# A nanobody against a clostridial DUF4325 protein

Our target was a DUF4325 domain-containing protein from Clostridium, or possibly one domain of it: MKEVKVRDLIGSELKNEDAIILKGLIAENLQNKIVLDFEDTKTIPGTFFASLLTDLISTKTREYIASNVVVKNLSNESDFKRVLLGTSMC

Our starting binder was this nanobody: QVQLQESGGGLVQPGGSLRLSCAASGSIFDELMMGWYRQVPGKERELVATIQLSGSPDFADSARGRFTISRGNAKNTVYLQMNNLKPEDTAVYYCWSIDDKILLRPTWGQGTQVTVSS

Structure prediction before any mutation:
């Protein structure tokens, strides 16, 4: 299981292009579980989560990603889960 | 621990090409991911390209179609081929790498100057 402190990787203000780096790390470590630690980051916009997750969802199941990606210290974790689970959860 | 050495920067005319190299030393693992940022003085750093250990590349929109990124045989060296260079590509280019450890943290190089002057 790997852990990344998001602030150390891409800083406290997350831009959409910075999602490319984090997306790549998730893809490389998905089979071993990865922890994303958002300590000391600013509020994360939903567009960042979309940039992060859309390609992963297209190549893996939502359940596989949910089982292998853990977030911590994220103030808006509900937004992360909404993007990951999708609007089709009706 | 891990040390990054960039090379290949310089002065080039618009439309020209340069190839940047970055070698990681001191690592006991192949580098999980490597890539390039660039910075114009007075502006924020801008992502240029990434390459995974598998060799899968990704690019910022400003570089897509003009730049390619590849890894050396040892997987701890990365090359950035920059083609059709424009004056707006002028910046200090920083290599970075992420070692394959339990705690994933980036290492940054010292930077190499690329100048595209008409």
């Amino acid at each position: 299981m790997k852990e990344v402190k998001v602030r150390d990787l891409i800083g406290s203000e997350l831009k959409n292009e910075d999602a490319i780096i984090l997306k790549g790390l998730i893809a490389e470590n998905l089979q071993n579980k990865i922890v994303l630690d958002f300590e000391d980051t600013k509020t994360i916009p939903g567009t960042f989560f979309a940039s992060l997750l859309t390609d992963l969802i297209s190549t893996k199941t939502r359940e596989y990603i949910a089982s292998n990606v853990v977030v911590k210290n994220l103030s808006n974790e509900s937004d992360f889960k909404r993007v990951l689970l999708g609007t089709s959860m009706c | 621990q891990v040390q990054l050495q960039e090379s290949g920067g310089g002065l080039v005319q618009p439309g020209g090409s340069l190839r940047l190299s970055c070698a990681a030393s001191g690592s006991i693992f192949d580098e999980l991911m490597m890539g390039w940022y660039r910075q114009v003085p007075g502006k924020e750093r801008e992502l240029v390209a990434t390459i995974q250990l598998s060799g899968s590349p990704d690019f910022a929109d400003s570089a897509r179609g003009r730049f390619t990124i590849s890894r050396g045989n040892a997987k701890n060296t990365v090359y950035l081929q920059m083609n059709n260079l424009k004056p707006e590509d002028t910046a200090v280019y920083y290599c970075w790498s992420i070692d394959d450890k339990i705690l994933l943290r980036p290492t940054w190089g010292q930077g190499t100057q690329v100048t595209v002057s008409s």

The site centred on a helical face of the target, where hydrophobic Leu9, Ile20, Ile21 and Leu25 lay among charged residues such as Asp18, Lys23 and Glu28. Beside it ran a strand, from Lys2 to Lys5. Numbering is sequential along each chain, not by an antibody scheme, and every mutation was in the binder. All the structures and binding effects here were computed rather than measured, and they may be mistaken.

## Methionine 33 to leucine

Let's begin in CDR1, where Met33 rested on the target's Ile21, Gly24 and Leu25. With leucine, predicted affinity fell relative to the current lead, our starting design. No reliable pose emerged, so we can only guess that a shorter, branched chain fitted the helix less well.

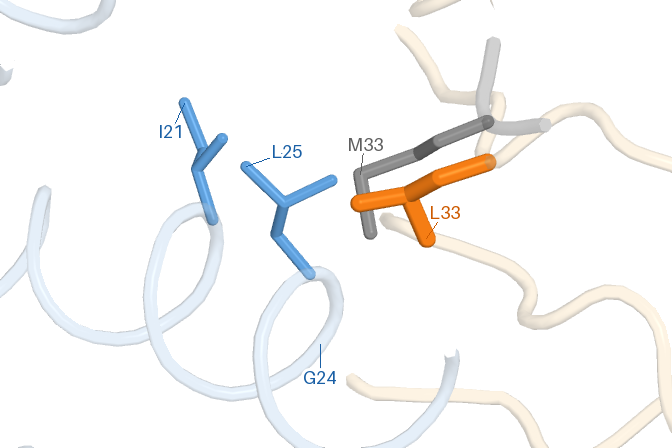
Methionine 33 to leucine beside target Ile21, Gly24 and Leu25, with the old side chain gray, the new one orange and the target's residues blue. Here and below, any dashes link polar atoms that lie close in one sampled model; only those that persist from model to model count as bonds in the text.

## Phenylalanine 59 to tryptophan, lysine 101 to tyrosine, leucine 104 to phenylalanine

Phe59 grazed the target's Ile20, and Lys101 its Lys2. Leu104 lay against target Lys2 and Val4, with a backbone hydrogen bond to Glu3. The computed verdict was a loss. The added aromatic bulk may have crowded the interface, but the pose was too uncertain to tell.

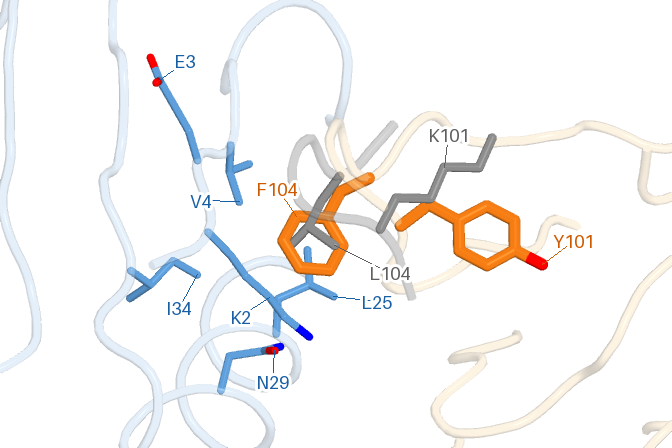
Leucine 104 to phenylalanine and lysine 101 to tyrosine, near target Lys2, Glu3 and Val4.

## Isoleucine 98 to valine, aspartate 100 to glutamate

In CDR3, Ile98 contacted the target's Leu9 and Leu25, while Asp100 formed a salt bridge with its Lys2. Predicted binding worsened, and the design could not be placed reliably. Valine may have been too short, though neither mutation could be singled out.

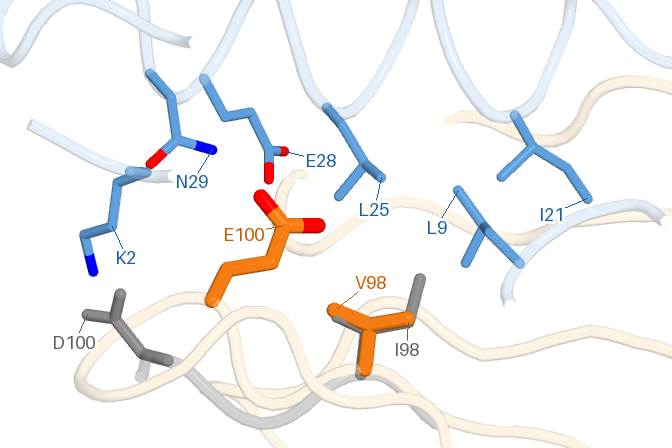
Isoleucine 98 to valine and aspartate 100 to glutamate, near target Lys2, Leu9 and Leu25.

## Isoleucine 102 to asparagine, leucine 104 to serine

Both old residues paired backbone to backbone with the target's Glu3, and Leu104 also covered its Lys2 and Val4. Predicted affinity stayed about level, so we kept the starting design.

Asn102 made no lasting contact, but Ser104 hydrogen-bonded to the backbone of target Glu3 and Lys5, while the binder's Leu103 took over Lys2 and Val4. Gains and losses apparently balanced.

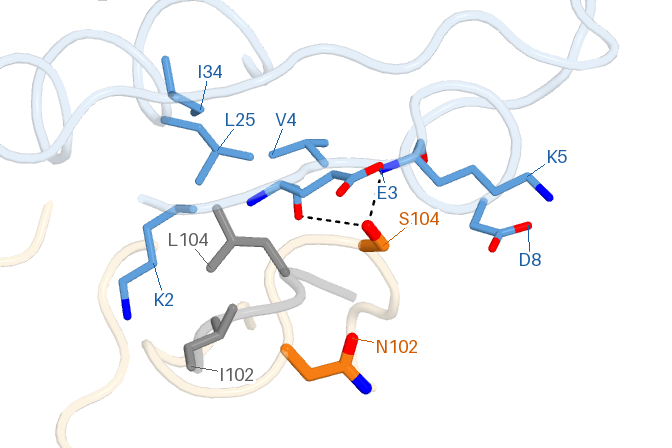
Isoleucine 102 to asparagine and leucine 104 to serine, along target Lys2 to Lys5.

## Threonine 50 to methionine, tryptophan 96 to methionine

Thr50 brushed the target's Ile20 and Ile21, and Trp96 leaned on Ile21. The modelled result was a loss, with no dependable pose. A flexible chain may have been a poor substitute for tryptophan's broad ring, or Met50 may have lacked room.

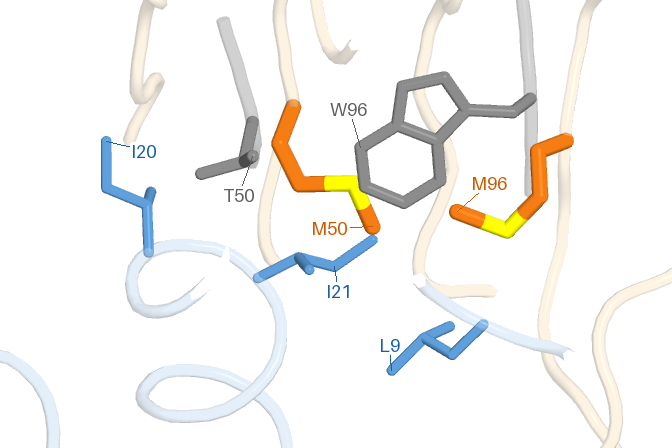
Threonine 50 and tryptophan 96 to methionine, near target Leu9, Ile20 and Ile21.

## Proline 106 to methionine

Late in CDR3, Pro106 touched the target's Asp8 and Leu9. Predicted binding improved, and this design became the current lead.

Met106 kept Leu9 and let go of Asp8. A longer, flexible nonpolar chain probably suited this hydrophobic patch, and in later models it also reached target Ile21.

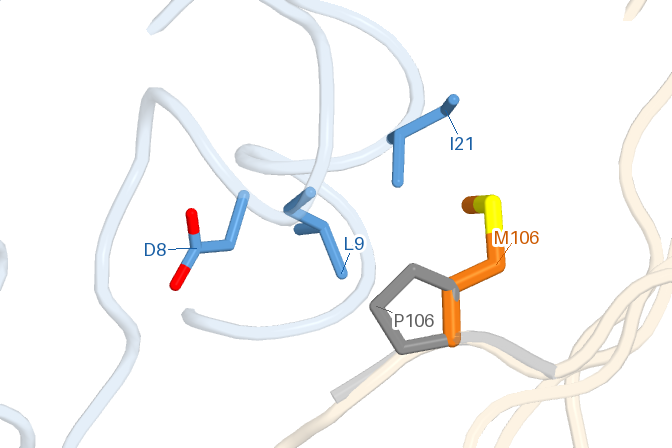
Proline 106 to methionine, near target Asp8, Leu9 and Ile21.

## Leucine 53 to lysine, leucine 104 to serine

Leu53, in CDR2, only skimmed the target's Glu28. Leu104 now lay on target Lys2 and Leu25, still bonded to the Glu3 backbone. Predicted affinity rose, and both mutations joined the current lead.

Lys53 settled against Glu28, adding a backbone hydrogen bond, and Ser104 bonded to the backbone of target Lys5. The binder's Met33 also reached Glu28. A positive charge plausibly suited that acidic neighbour, but the mutations shared the credit.

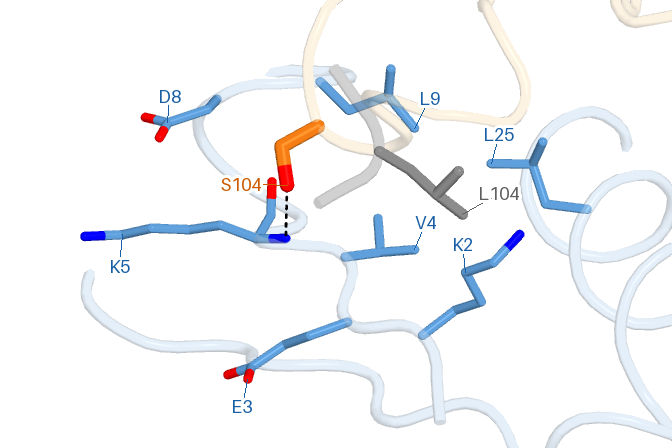
Leucine 104 to serine, beside target Lys2 to Lys5.

## Aspartate 100 to glutamate

Asp100 held the target's Lys2 through a salt bridge and a backbone hydrogen bond. The computed verdict on lengthening it was a loss.

Glu100 left Lys2, lay on target Leu25 and approached the like charge of Glu28, which lost its hydrogen bond to the binder's Lys53. In this design, the extra carbon seems to have misplaced the charge.

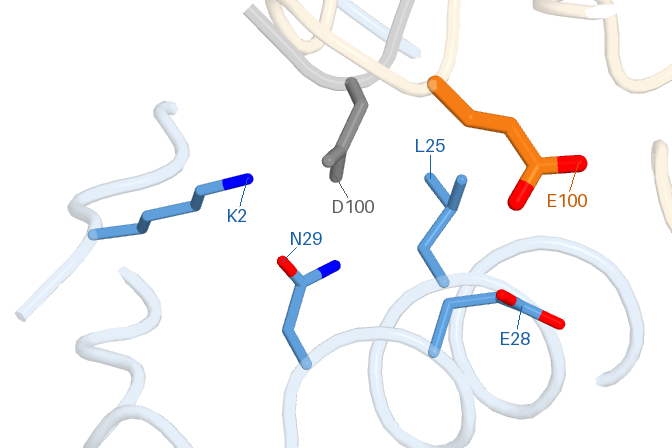
Aspartate 100 to glutamate, near target Lys2, Leu25 and Glu28.

## Methionine 33 to leucine

In the current lead, Met33 spanned the target's Ile21, Gly24, Leu25 and Glu28. Predicted binding worsened with the mutation. Leu33 retained only Gly24 and Leu25, suggesting that methionine's unbranched chain followed the helix better.

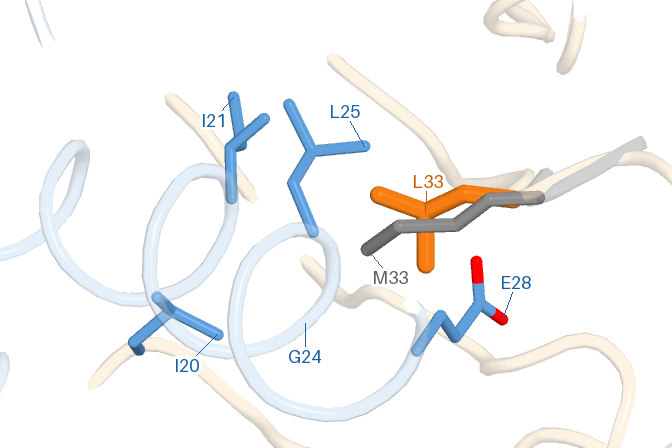
Methionine 33 to leucine, facing target Ile21, Gly24, Leu25 and Glu28.

## Methionine 33 to leucine, serine 56 to glycine, proline 57 to threonine

Met33 covered that same stretch, whereas Ser56 and Pro57 had no stable target contacts. Predicted affinity fell sharply.

Leu33 held only target Ile21 and Leu25, and the other new residues stayed clear. Adding glycine and removing proline may have loosened CDR2, compounding the cost of leucine.

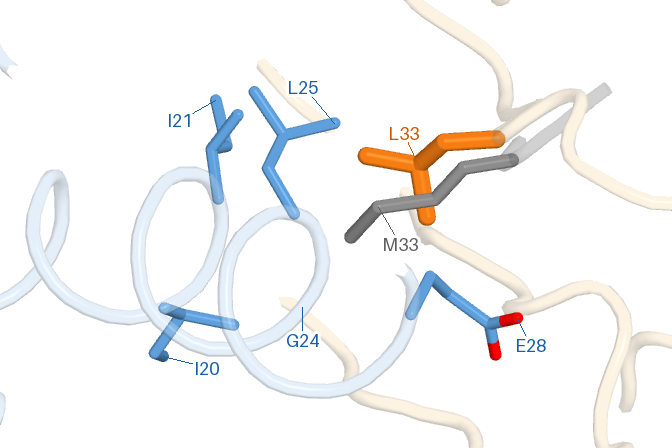
Methionine 33 to leucine, alongside target Ile21, Gly24 and Leu25.

## Aspartate 99 to glutamate

Asp99, in CDR3, had no regular partner on the target. The modelled verdict was neutral, and the current lead stood. Glu99 found no partner either, which probably explains the tolerance, although the binder's Leu47 gained a backbone hydrogen bond to target Glu17.

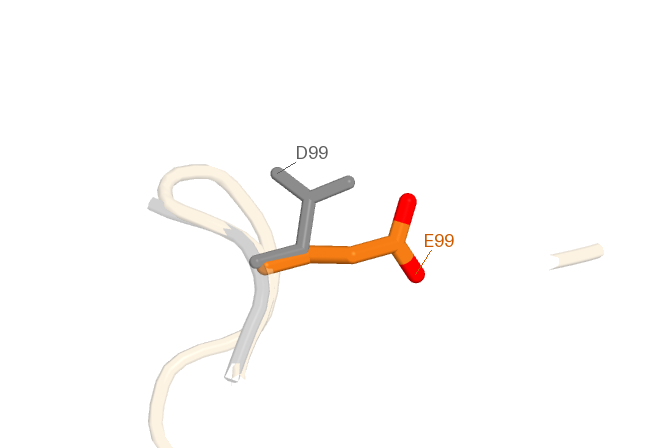
Aspartate 99 to glutamate, with no target residue close enough to draw.

## Threonine 50 to alanine, isoleucine 98 to leucine, serine 104 to arginine

Thr50 now rested on the target's Ile20 and Ile21, Ile98 contacted its Leu9 and Leu25, and Ser104 bonded to its Lys5 backbone. Predicted binding worsened greatly.

Leu98 kept the same partners, but Ala50 hardly reached Ile20, and Arg104 lost the hydrogen bond and merely grazed Leu9. Thinner packing and a bulky residue at the strand may both have contributed.

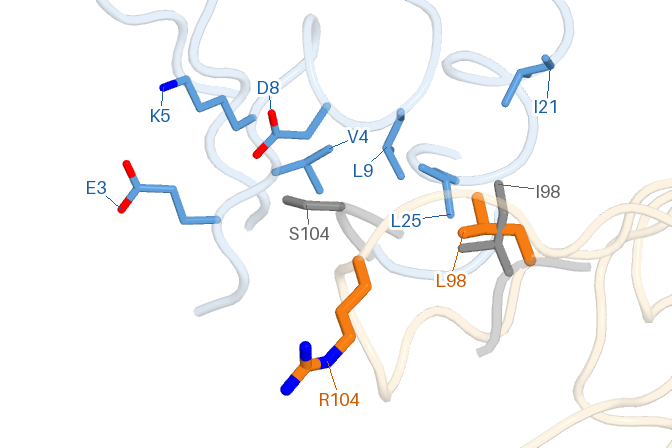
Isoleucine 98 to leucine and serine 104 to arginine, near target Lys5, Leu9 and Leu25.

## Methionine 34 to arginine, aspartate 100 to glutamate, isoleucine 102 to aspartate

Neither Met34 nor Ile102 steadily touched the target, while Asp100 still held its Lys2. Predicted affinity rose, and all three mutations were carried into the current lead.

Glu100 kept the backbone hydrogen bond without the salt bridge, Arg34 and Asp102 found no partners, and some contacts with target Ile21 and Glu28 disappeared. The contacts did not explain this gain. Since Glu100 alone had been unfavourable, its companions presumably mattered.

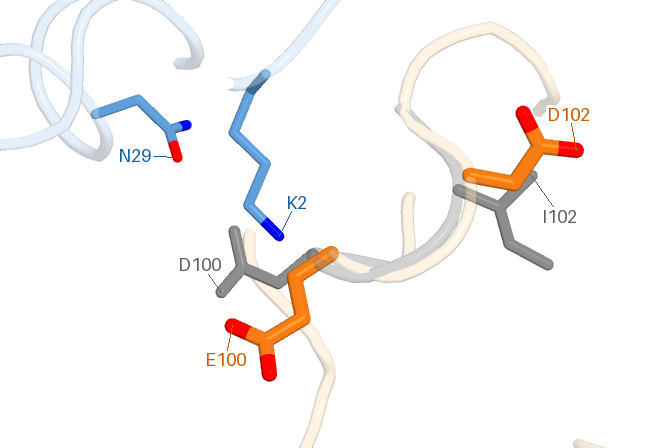
Aspartate 100 to glutamate and isoleucine 102 to aspartate, with target Lys2 and Asn29.

## Methionine 33 to leucine, aspartate 58 to glutamate, leucine 103 to aspartate

Met33 lay on the target's Ile21, Gly24 and Leu25. Asp58 touched target Ile20 and formed a salt bridge with Lys23, while Leu103 covered target Lys2 and Val4. The computed verdict was a large loss.

Glu58 preserved its contacts, but Leu33 lost Gly24 and Asp103 came away from the target. A carboxylate was probably ill suited to covering valine, adding to leucine's penalty.

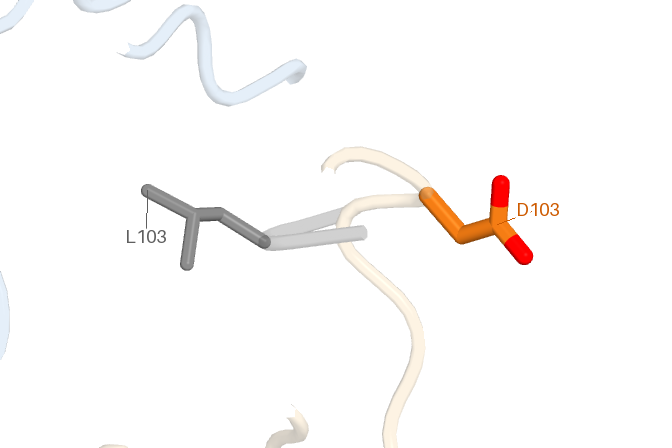
Leucine 103 to aspartate, with the old binder laid onto the new pose and no target residue close enough to draw.

## Methionine 33 to leucine, glutamate 100 to aspartate, methionine 106 to glycine

Met33 sat on the helix as before, Glu100 bonded to the target's Lys2, and Met106 bridged its Leu9 and Ile21. Predicted binding became much worse.

Leu33 kept methionine's partners and Asp100 restored the salt bridge, but Gly106 lost contact. The binder's framework also lost bonds to target Lys15 and Asp18. Removing the side chain at 106 plausibly unsettled that side of the interface.

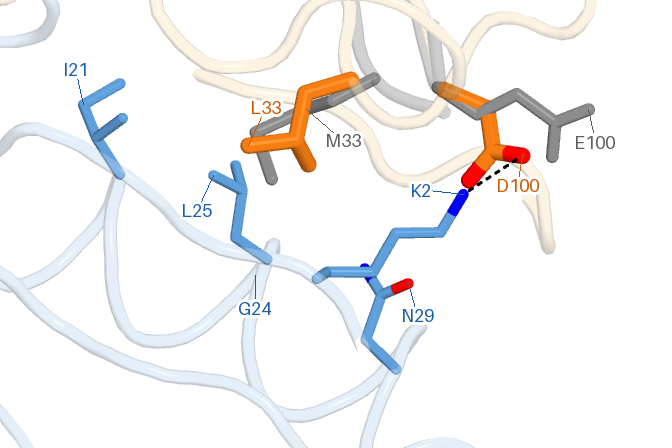
Methionine 33 to leucine and glutamate 100 to aspartate, near target Lys2, Ile21, Gly24 and Leu25.

## Aspartate 30 to proline

Asp30, in CDR1, made no consistent target contact. Predicted affinity was essentially unchanged, so the current lead remained. Pro30 also stayed clear, and the loss of the hydrogen bond between binder Glu100 and target Lys2 apparently mattered little.

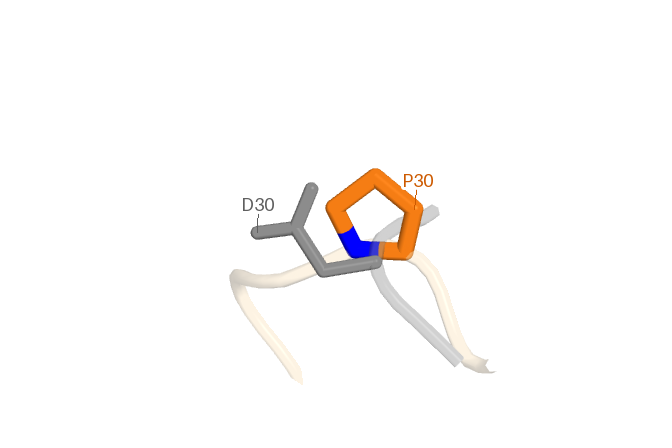
Aspartate 30 to proline, with no target residue near enough to show.

## Methionine 33 to leucine, methionine 106 to arginine

These methionines flanked the target's Ile21, with Met33 extending to Gly24 and Leu25, and Met106 to Leu9. The modelled verdict was a loss.

Arg106 lay on Leu9 and bonded to its backbone but gave up Ile21, while Leu33 kept the old partners. Leucine alone had already been unfavourable, so we could not blame arginine.

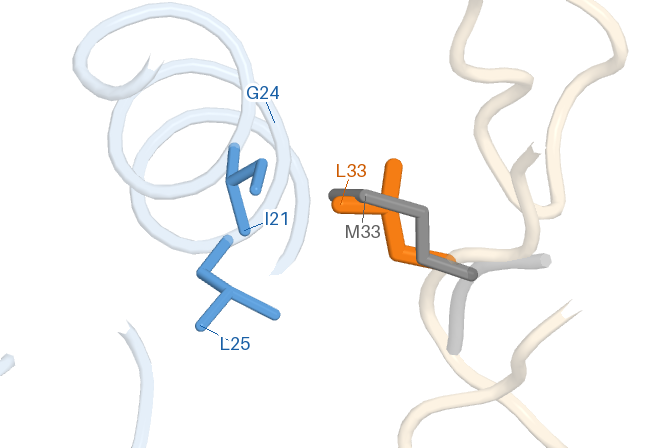
Methionine 33 to leucine, against target Ile21, Gly24 and Leu25.

## Methionine 33 to tyrosine, isoleucine 98 to valine, serine 104 to phenylalanine

Met33 and Ile98 met over the target's Leu25, and Ser104 nestled against its Lys5, bonding to the backbone. Predicted binding worsened severely, leaving no trustworthy pose. The rings may have crowded the helix and strand while valine left a gap.

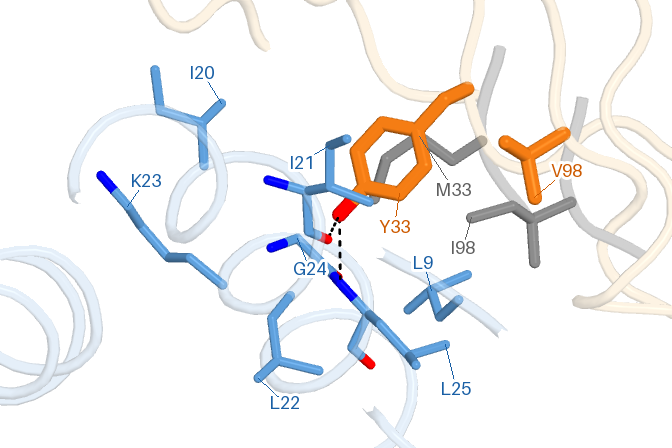
Methionine 33 to tyrosine and isoleucine 98 to valine, near target Leu9, Ile21, Gly24 and Leu25.

## What this target wants from a binder

The best design combined Arg34, Lys53, Glu100, Asp102, Ser104 and Met106. It was predicted to bind far better than the start, with moderate confidence in its interface.

Its sequence was: QVQLQESGGGLVQPGGSLRLSCAASGSIFDELMRGWYRQVPGKERELVATIQKSGSPDFADSARGRFTISRGNAKNTVYLQMNNLKPEDTAVYYCWSIDEKDLSRMTWGQGTQVTVSS

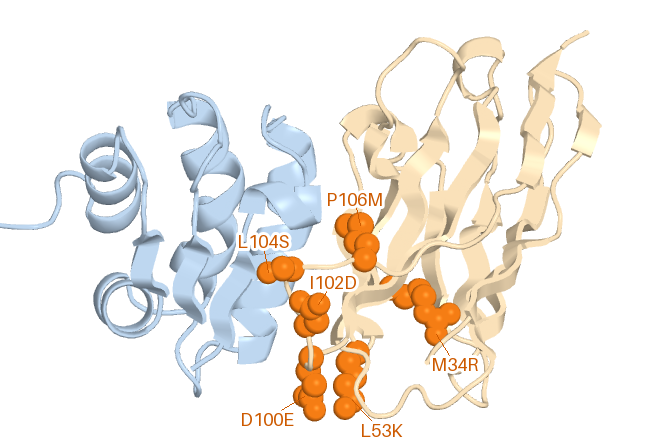
The final complex, with the target pale blue, the binder pale orange and side chains that differ from the start as orange spheres.

The predictions favoured hydrophobic cover over the target's Leu9, Ile20, Ile21 and Leu25. The clearest evidence was for flexible methionines at binder positions 33 and 106, which beat leucine and proline respectively. Leu47, Trp96 and Ile98 completed the patch, though none was tested alone.

Along the target's strand, the preferred arrangement was a nonpolar Leu103 over Val4 and a small, polar Ser104 at the Lys5 backbone. Around the rim, the binder's Tyr37 bonded to target Asp18, its Glu44 and Arg45 held Lys15, and its Asp58 paired with Lys23. Lys53 near target Glu28 belonged to a predicted gain, as did Glu100, though only alongside Arg34 and Asp102. Binder positions 30 and 99 tolerated the changes tried.

Above all, the predictions argued against leucine at 33. More tentatively, because these came in combinations, they discouraged bulky residues at 104, an acid at 103, and shrinking the side chains at 98 or 106.